# Computational notebook: a helical minibinder against TrmJ

## The target and its site

The target is TrmJ, a bacterial enzyme that methylates the ribose 2'-oxygen of a cytidine or uridine in tRNA. The chain modelled may be one domain of it.

Target sequence: MHIAIILVETQMGENIGASARCMKNFGISDLRIVNPRDGWPNPKAENMSVGAIDIIQNAKLFGCIKSAIADLEYVYAATAAPRDMNKEYVLSKDLPDELKTKNKVGIMFGRENSGLNNEEISQAHKIVTIDTVKNFSSLNIAHSVAVIAYDIFQSHNQIRDDLASKQQLAENIELQYFYDHLFEALEGKNFFRMQEKKILMSQKIRNIFGRIDNLSKSELQILRGIITVLTKDKPNHPVK

The site combines a loop containing Trp40 and Pro41, the helix that follows with Pro43 and Glu46, and a strand containing Lys60, Leu61 and Phe62. It offers greasy and aromatic surface, exposed backbone, and charges of both signs.

The binder is a 75-residue helical minibinder.

Starting binder sequence: DPLEGLSDETAQRLYRKLYAVALEARRNGTPPPYSKFSARERRIIEALADLPSDIPNVDLSNVRYMARRFLEELQ

This is the structural model for those sequences.
Amino acid sequence: MHIAIILVETQMGENIGASARCMKNFGISDLRIVNPRDGWPNPKAENMSVGAIDIIQNAKLFGCIKSAIADLEYVYAATAAPRDMNKEYVLSKDLPDELKTKNKVGIMFGRENSGLNNEEISQAHKIVTIDTVKNFSSLNIAHSVAVIAYDIFQSHNQIRDDLASKQQLAENIELQYFYDHLFEALEGKNFFRMQEKKILMSQKIRNIFGRIDNLSKSELQILRGIITVLTKDKPNHPVK
Amino acid sequence: DPLEGLSDETAQRLYRKLYAVALEARRNGTPPPYSKFSARERRIIEALADLPSDIPNVDLSNVRYMARRFLEELQ
């Protein structure tokens, strides 16, 4: 999947540079600039980009949105305010699921003071919104880029191995074997008295264990071992 | 025809030169020095600024944009 960040008529070079820095933090390198208002090349954009100067120097320049998005397959317009455009919305936090089926994607960000206008939004497929408090919804453009870039980063399984512990989660078939083991043991101890009560109680028991989030294979084996120990009739005493 | 035979490599080199010269001039607060370009380079820059669309098989979008902006700053 390929992501382009598209800055439309950005008024301050500093915000372009800060946006490039945010992009590099999250592995996005395709910067597209449509008619920048503070001139190009821009010394303030270079200064603010710090270690992301390569993104600034390789940025693609365009005179209009149509040319900037021509090679993209799906384009989002980033806006803080609802618009009466009969266009679908997605929250930034939901972009990971949204992007699973997409390949060449662009996200447009507008002017610092006024954002994207309705004509510019009409060239996008969908609106993306960062969910904020109702009474203070406007974000600096570079901060908006950072939030959206971070949320996209989550979709690429980009948590490094040294920051996340991997657990082997129990497959559903292994969980079913656990229930079979448990219910057989309960039957052997006369826990169920009537067939109707067995069905209802089994559902309740499944609901109890079903609330365990991210149950691992090793944890499930512990539970089965407990059942085994508790259902032994009497220890058969091996030769000492 | 100044654009005859223009390759991606030549377009990229010209873009980087335009970028570097314009950036230094903007840092200094001066008009960009057109004298840093050869007579051949100047003809290419002027042709690119007037070019309405890219040439087949050559990506000229950045160098066309920079040529236009560079010439505007000379005025």

Its helix 1 lays Tyr19, Ala22, Leu23, Arg26 and Arg27 along the target's Trp40 loop and Glu46, with Tyr15 on target Leu61. Its helix 3 sets Asn62, Tyr65 and Met66 against the strand. This design is the first reference. Every structure and every binding outcome here is computed; nothing has been measured.

## Tyr19 and its neighbours on helix 1

Trial 1. When p.Tyr19Phe/p.Leu23Ala/p.Tyr65Phe is applied, predicted contact with the target should weaken greatly, so the reference stays. On helix 1, Phe19 still covers target Trp40, Pro41, Glu46 and Gln57 but loses Tyr19's hydrogen bond to Glu46. Ala23 keeps Pro41 and gives up Pro43 and Glu46. On helix 3, Phe65 holds Leu61 and Phe62 and adds Pro36 and Gly63. The likeliest cost is the missing hydroxyl and the shortened side chain on helix 1.

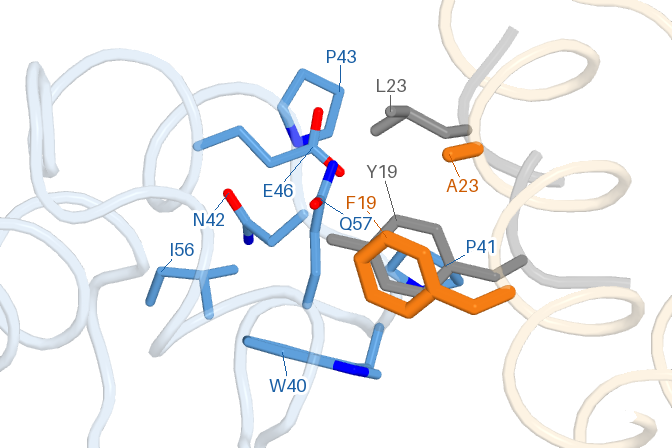
Close-up of p.Tyr19Phe/p.Leu23Ala, with old side chains gray, new ones orange, and target residues Trp40, Pro41, Asn42, Pro43, Glu46, Ile56 and Gln57 blue. The close-ups each come from a single predicted structure, whose polar contacts are dashed; the text counts only contacts that most of the models share.

Trial 2. p.Tyr19Asn/p.Ala22Gly/p.Arg26Gln/p.Tyr65Gln is predicted to impair binding, by a wide margin; the reference is kept. The model finds no placement it trusts, so new contacts cannot be read. At stake are Tyr19's contacts, Ala22's packing on target Pro41, Arg26's hydrogen bonds to the backbone of Asp38 and Pro41, and Tyr65's cover of Leu61 and Phe62. Losing two aromatic rings at once may be too much for this greasy surface.

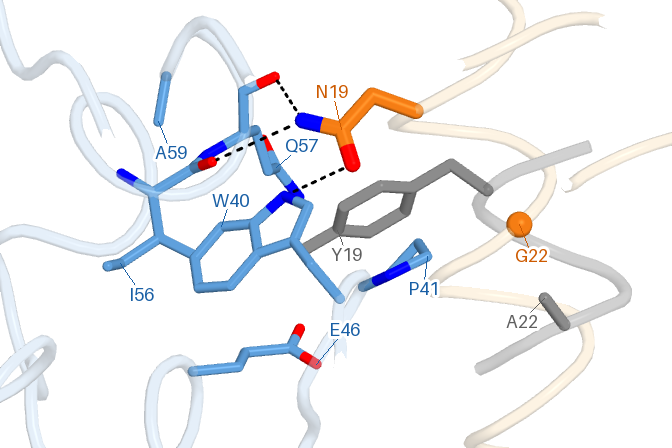
Close-up of p.Tyr19Asn/p.Ala22Gly with target residues Trp40, Pro41, Glu46, Ile56, Gln57 and Ala59.

Trial 3. Predicted binding verdict, p.Tyr15His/p.Tyr19Phe/p.Leu23Phe in the binder: much worsened, with the reference unchanged. His15 loses Tyr15's hold on target Leu61. Phe19 keeps Trp40 and Pro41 but drops Glu46 and Gln57, while Phe23 retains all of Leu23's partners. Elsewhere, Arg27 loses its salt bridge with Glu46. The shared suspect with trial 1 is the lost Tyr19 hydroxyl, though neither trial isolates it.

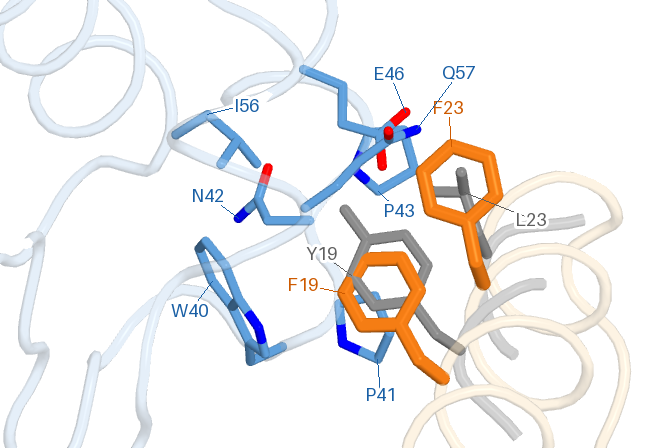
Close-up of p.Tyr19Phe/p.Leu23Phe with target residues Trp40, Pro41, Asn42, Pro43, Glu46, Ile56 and Gln57.

## Both helices against the loop and strand

Trial 4. When p.Tyr15Val/p.Leu23Pro/p.Asn62Tyr/p.Met66Leu is applied, predicted contact with the target should weaken severely, and the reference stands. No reliable pose emerges. The reference has Asn62 hydrogen-bonding to the backbone of target Ala59 and Leu61, and Met66 on Trp40, Pro41 and Leu61. Proline disfavors the middle of a helix, so Pro23 may disturb helix 1 itself, but the other three mutations remain possible causes.

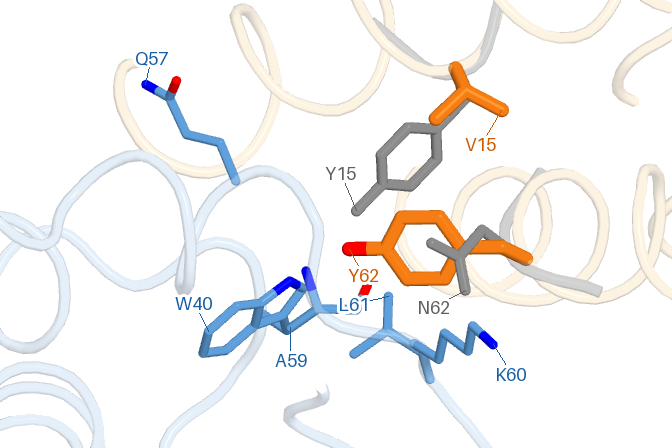
Close-up of p.Asn62Tyr/p.Tyr15Val, the variant laid onto the earlier design's pose, with target residues Trp40, Gln57, Ala59, Lys60 and Leu61.

Trial 5. p.Tyr19Phe/p.Ala22Glu/p.Asn62Gln is predicted to impair binding, and heavily; the reference holds. Phe19 again keeps target Trp40 and Pro41 without Glu46 or Gln57. Glu22 still rests on Pro41. Gln62 touches Lys60 and Leu61 but makes neither of Asn62's backbone hydrogen bonds. Polar contacts vanish on both helices, which plausibly explains the drop.

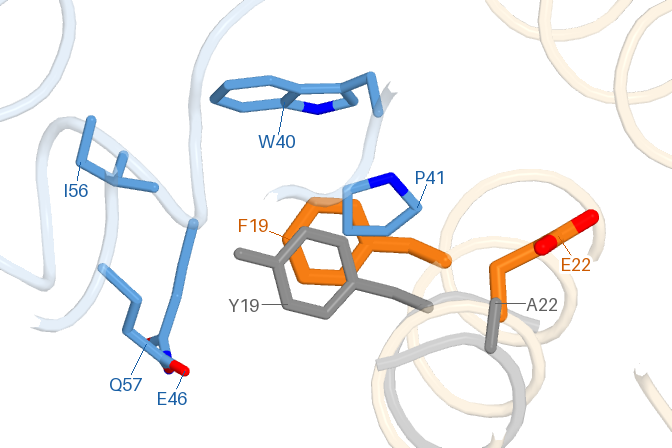
Close-up of p.Tyr19Phe/p.Ala22Glu with target residues Trp40, Pro41, Glu46, Ile56 and Gln57.

## The arginine end of helix 1

Trial 6. Predicted binding verdict, p.Tyr19Arg/p.Leu23Phe/p.Arg26Gln/p.Arg27Gln in the binder: far worse than the reference, which is retained. Arg19 gains a salt bridge with target Glu46 and keeps Pro41 and Gln57, but loses Trp40. Phe23 keeps Pro41 and Pro43. Gln26 only grazes those prolines, and Gln27 finds no lasting partner. A charge at position 19 apparently does not make up for the lost ring and the two lost arginines.

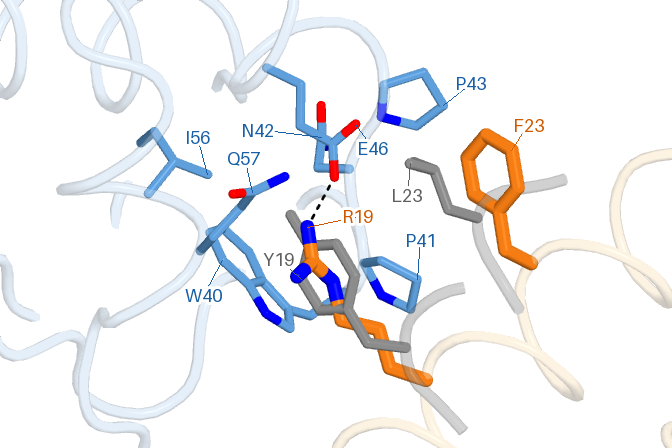
Close-up of p.Tyr19Arg/p.Leu23Phe with target residues Trp40, Pro41, Asn42, Pro43, Glu46, Ile56 and Gln57.

Trial 7. When p.Tyr15Trp/p.Leu23Thr/p.Arg26Lys/p.Arg27Ser is applied, predicted contact with the target should persist about unchanged; the reference is not replaced. Trp15 moves from target Leu61 to Gln57 and Asn58. Thr23 has only faint contact with Pro41 and Glu46, Lys26 packs on Pro41 and Pro43 without Arg26's hydrogen bonds, and Ser27 contributes nothing steady. Meanwhile binder Asp54 and Asp59 form salt bridges with target Lys66 and Lys60, which may offset the losses.

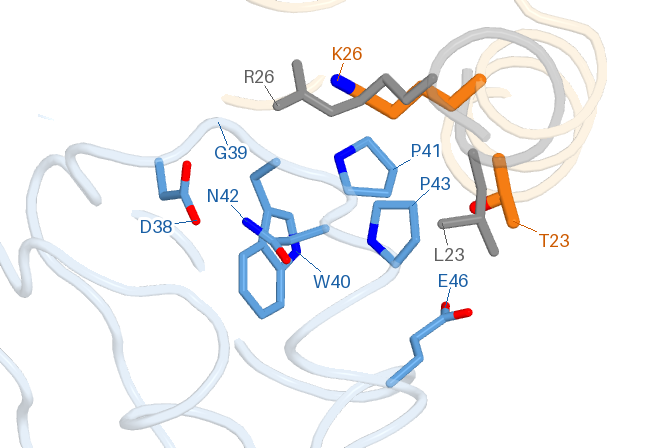
Close-up of p.Arg26Lys/p.Leu23Thr with target residues Asp38, Gly39, Trp40, Pro41, Asn42, Pro43 and Glu46.

Trial 8. p.Tyr15Glu/p.Arg26Lys/p.Tyr65Asn/p.Arg69Ile is predicted to make binding plainly worse, so the reference carries on. Lys26 does well here, hydrogen-bonding to the backbone of target Trp40 and Pro41 and packing on Pro43. On helix 3, Ile69 gains Leu61, where Arg69 has only a marginal touch on Trp40. But Glu15 merely brushes Lys60, and Asn65 holds Leu61 while losing Phe62. The loss of two aromatic side chains is the likelier cost.

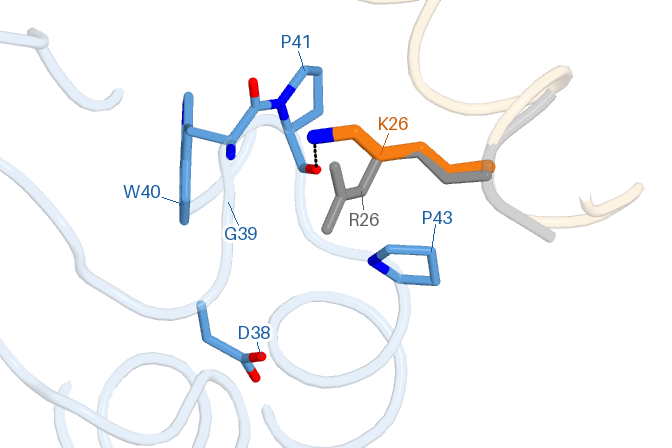
Close-up of p.Arg26Lys with target residues Asp38, Gly39, Trp40, Pro41 and Pro43.

## Helix 1 centre and the start of helix 3

Trial 9. Predicted binding verdict, p.Tyr19Met/p.Ala22Ser/p.Ser61Phe in the binder: much worsened; the reference remains. The predicted complex is too uncertain to interpret. Met19 is greasy but has neither ring nor hydroxyl to replace Tyr19's contacts with target Trp40 and Glu46, a plausible weakness. Ser61, at the start of helix 3, has only slight contact with Leu61 beforehand, so the effect of a bulky Phe there stays unclear.

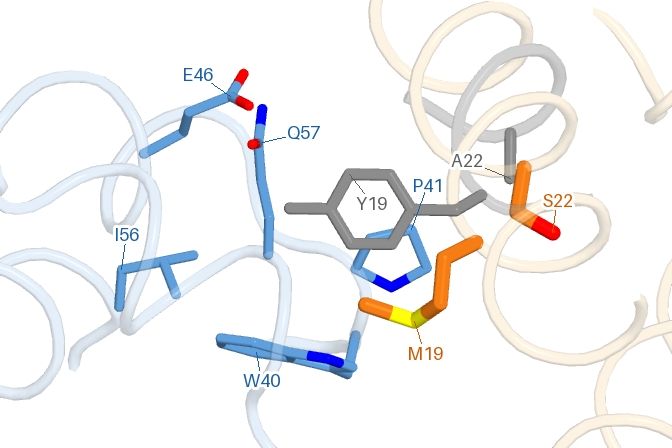
Close-up of p.Tyr19Met/p.Ala22Ser with target residues Trp40, Pro41, Glu46, Ile56 and Gln57.

Trial 10. When p.Leu23Arg/p.Arg26Asp/p.Asn62Gly is applied, predicted contact with the target should weaken plainly, and the reference is kept. Arg23 preserves Leu23's packing and adds a salt bridge with target Glu46, yet Arg27 loses its own. Asp26 hardly meets Pro43. Gly62 keeps a backbone-to-backbone hydrogen bond with Leu61 but has no side chain to reach further. The new charge may simply replace Arg27's, leaving the losses at 26 and 62 uncompensated.

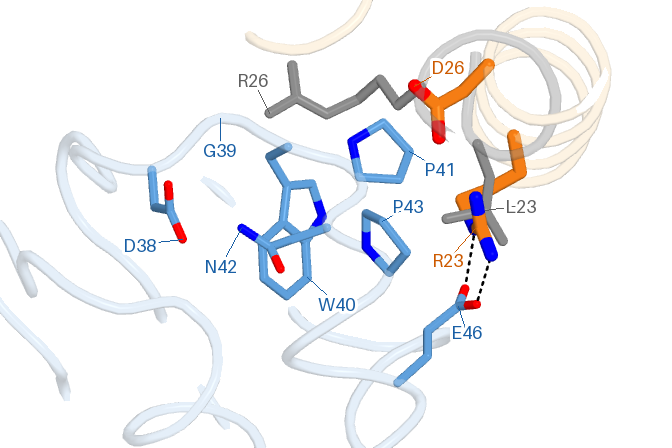
Close-up of p.Leu23Arg/p.Arg26Asp with target residues Asp38, Gly39, Trp40, Pro41, Asn42, Pro43 and Glu46.

Trial 11. p.Tyr19Val/p.Asn62Phe/p.Arg69Val is predicted to impair binding by a large margin; the reference is unchanged. Again no dependable pose is available. Val19 lacks Tyr19's ring and hydroxyl, and Phe62 cannot make Asn62's side-chain hydrogen bonds to the backbone of target Ala59 and Leu61. Either loss could contribute.

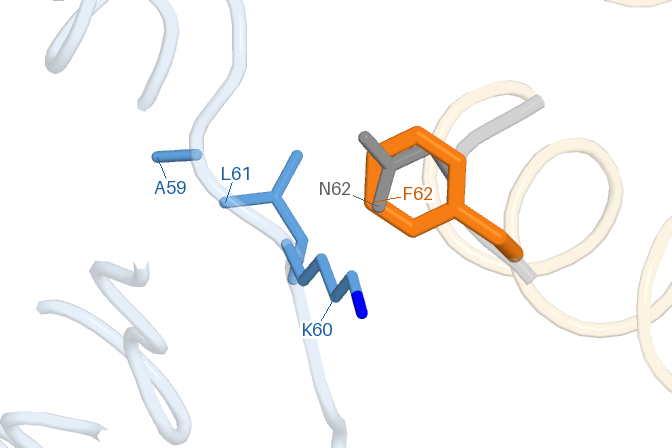
Close-up of p.Asn62Phe, the variant laid onto the earlier design's pose, with target residues Ala59, Lys60 and Leu61.

Trial 12. Predicted binding verdict, p.Tyr19Trp/p.Arg26Ala/p.Tyr65Ile/p.Arg69Val in the binder: worsened by a wide margin, leaving the reference in place. The model commits to no pose. Trp19 keeps an aromatic ring but is larger and has no hydroxyl, while Ala26 removes the charge and reach of Arg26. These are reasonable suspects, not separable ones.

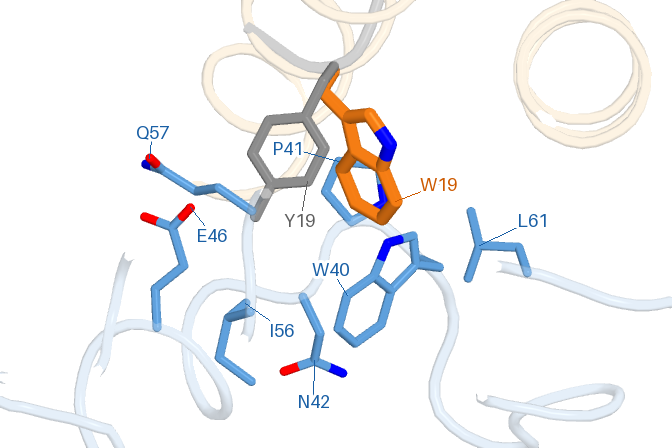
Close-up of p.Tyr19Trp, the variant laid onto the earlier design's pose, with target residues Trp40, Pro41, Asn42, Glu46, Ile56, Gln57 and Leu61.

## Positions 15, 23 and 62

Trial 13. When p.Tyr15Gln/p.Leu23Met/p.Asn62Ser is applied, predicted contact with the target should strengthen greatly. All three mutations carry forward into a new reference. Gln15 trades packing on target Leu61 for a hydrogen bond to the backbone of Ala59. Met23 keeps Pro41, Pro43 and Glu46 and adds Asn42, perhaps because it is long and flexible. Ser62 keeps Lys60 and the hydrogen bond to Leu61's backbone. Binder Asp59 also gains a salt bridge with Lys60. These modest changes do not fully explain so large a gain.

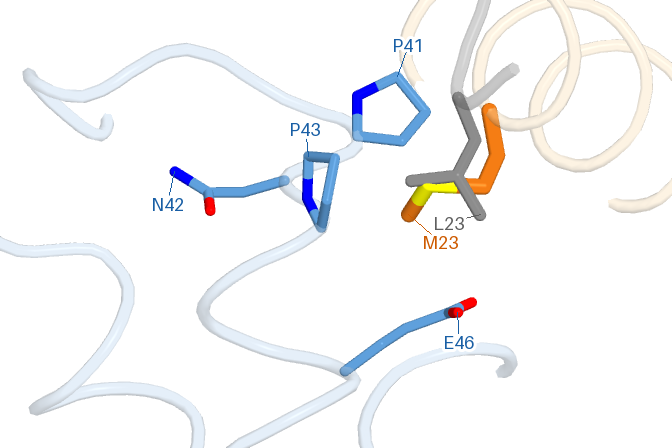
Close-up of p.Leu23Met with target residues Pro41, Asn42, Pro43 and Glu46.

## Helix 3 against the Trp40 loop

Trial 14. p.Gln15Trp/p.Ser62Thr/p.Val63Ala/p.Tyr65Trp is predicted to improve binding, by a clear step, and all four mutations enter the reference. Trp65 keeps target Leu61 and Phe62, reaches Asn35, Pro36 and Trp40, and hydrogen-bonds to Asn35. Thr62 keeps Ser62's contacts and adds packing on Leu61 and a backbone-to-backbone hydrogen bond with it. Trp15 packs on Asn58 and Lys60, and neighbouring Arg16 gains a hydrogen bond to Asn58. Position 63 touches nothing before or after. Trp65's broader aromatic surface is a likely contributor, enough with the rest to outweigh the lost Asp59 salt bridge.

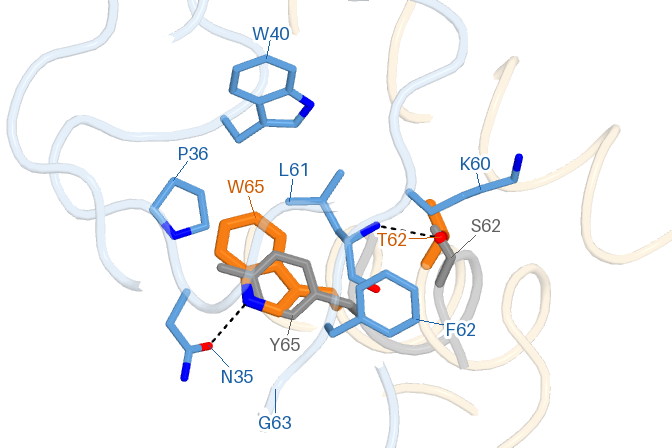
Close-up of p.Tyr65Trp/p.Ser62Thr with target residues Asn35, Pro36, Trp40, Lys60, Leu61, Phe62 and Gly63.

## Helix 1 and the loop before helix 3

Trial 15. Predicted binding verdict, p.Arg16Leu/p.Tyr19His/p.Ser53Thr in the binder: much worsened, so the reference stays as trial 14 leaves it. No pose is trustworthy. Leu16 cannot replace Arg16's hydrogen bond to target Asn58, and His19 is a smaller ring without Tyr19's hydroxyl. Ser53, in the loop, packs on Gly63 and hydrogen-bonds through its backbone to Ser67; what Thr does there is unknown.

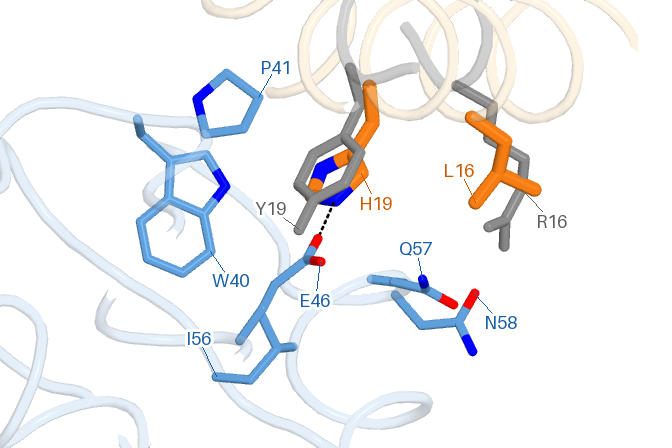
Close-up of p.Tyr19His/p.Arg16Leu with target residues Trp40, Pro41, Glu46, Ile56, Gln57 and Asn58.

## The complete interface

The overall best is the trial 14 design, predicted to bind far better than the start. It differs by p.Tyr15Trp/p.Leu23Met/p.Asn62Thr/p.Val63Ala/p.Tyr65Trp.

Final binder sequence: DPLEGLSDETAQRLWRKLYAVAMEARRNGTPPPYSKFSARERRIIEALADLPSDIPNVDLSTARWMARRFLEELQ

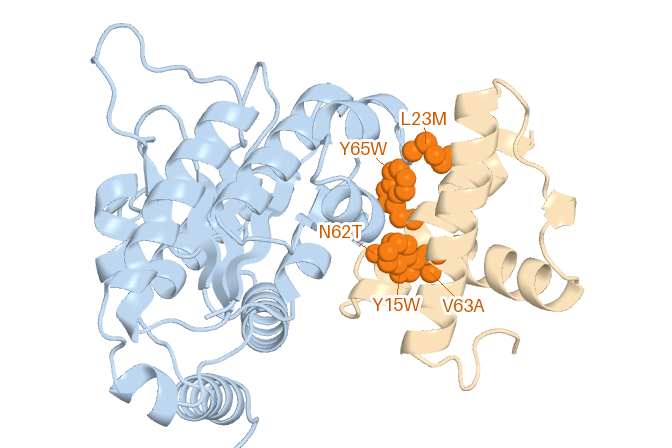
The whole final complex, target pale blue and binder pale orange, with the side chains that differ from the start as orange spheres.

## What this target wants from a binder

The predictions favor Tyr at binder position 19, where a ring meets target Trp40 and Pro41 and a hydroxyl reaches Glu46. Phe, Trp, His, Arg, Asn, Met and Val all appear there only in designs predicted to be much weaker, though always alongside other mutations.

Position 23 favors a long, flexible, greasy side chain: Met sits in the designs predicted best. Ala, Phe, Pro and Arg appear in ones predicted weaker, and Thr in one that breaks even. Position 65 favors a broad aromatic, with Trp ahead of Tyr; Asn, Gln and Ile look like poor choices, while Phe's own effect is unresolved.

Position 62 favors a small side chain that can hydrogen-bond to Leu61's backbone, as Ser and Thr do. Gln, Gly, Tyr and Phe occur only in losing combinations. Position 15 is more tolerant: Gln and Trp both appear in designs with predicted gains.

Arg26 and Arg27 suit the exposed backbone and Glu46, and an acidic residue at 26 is best avoided. Lys26 can keep some of that role, and trial 7 suggests Arg27's contacts can be offset elsewhere. Since no mutation is tested alone, these remain preferences to test, not rules.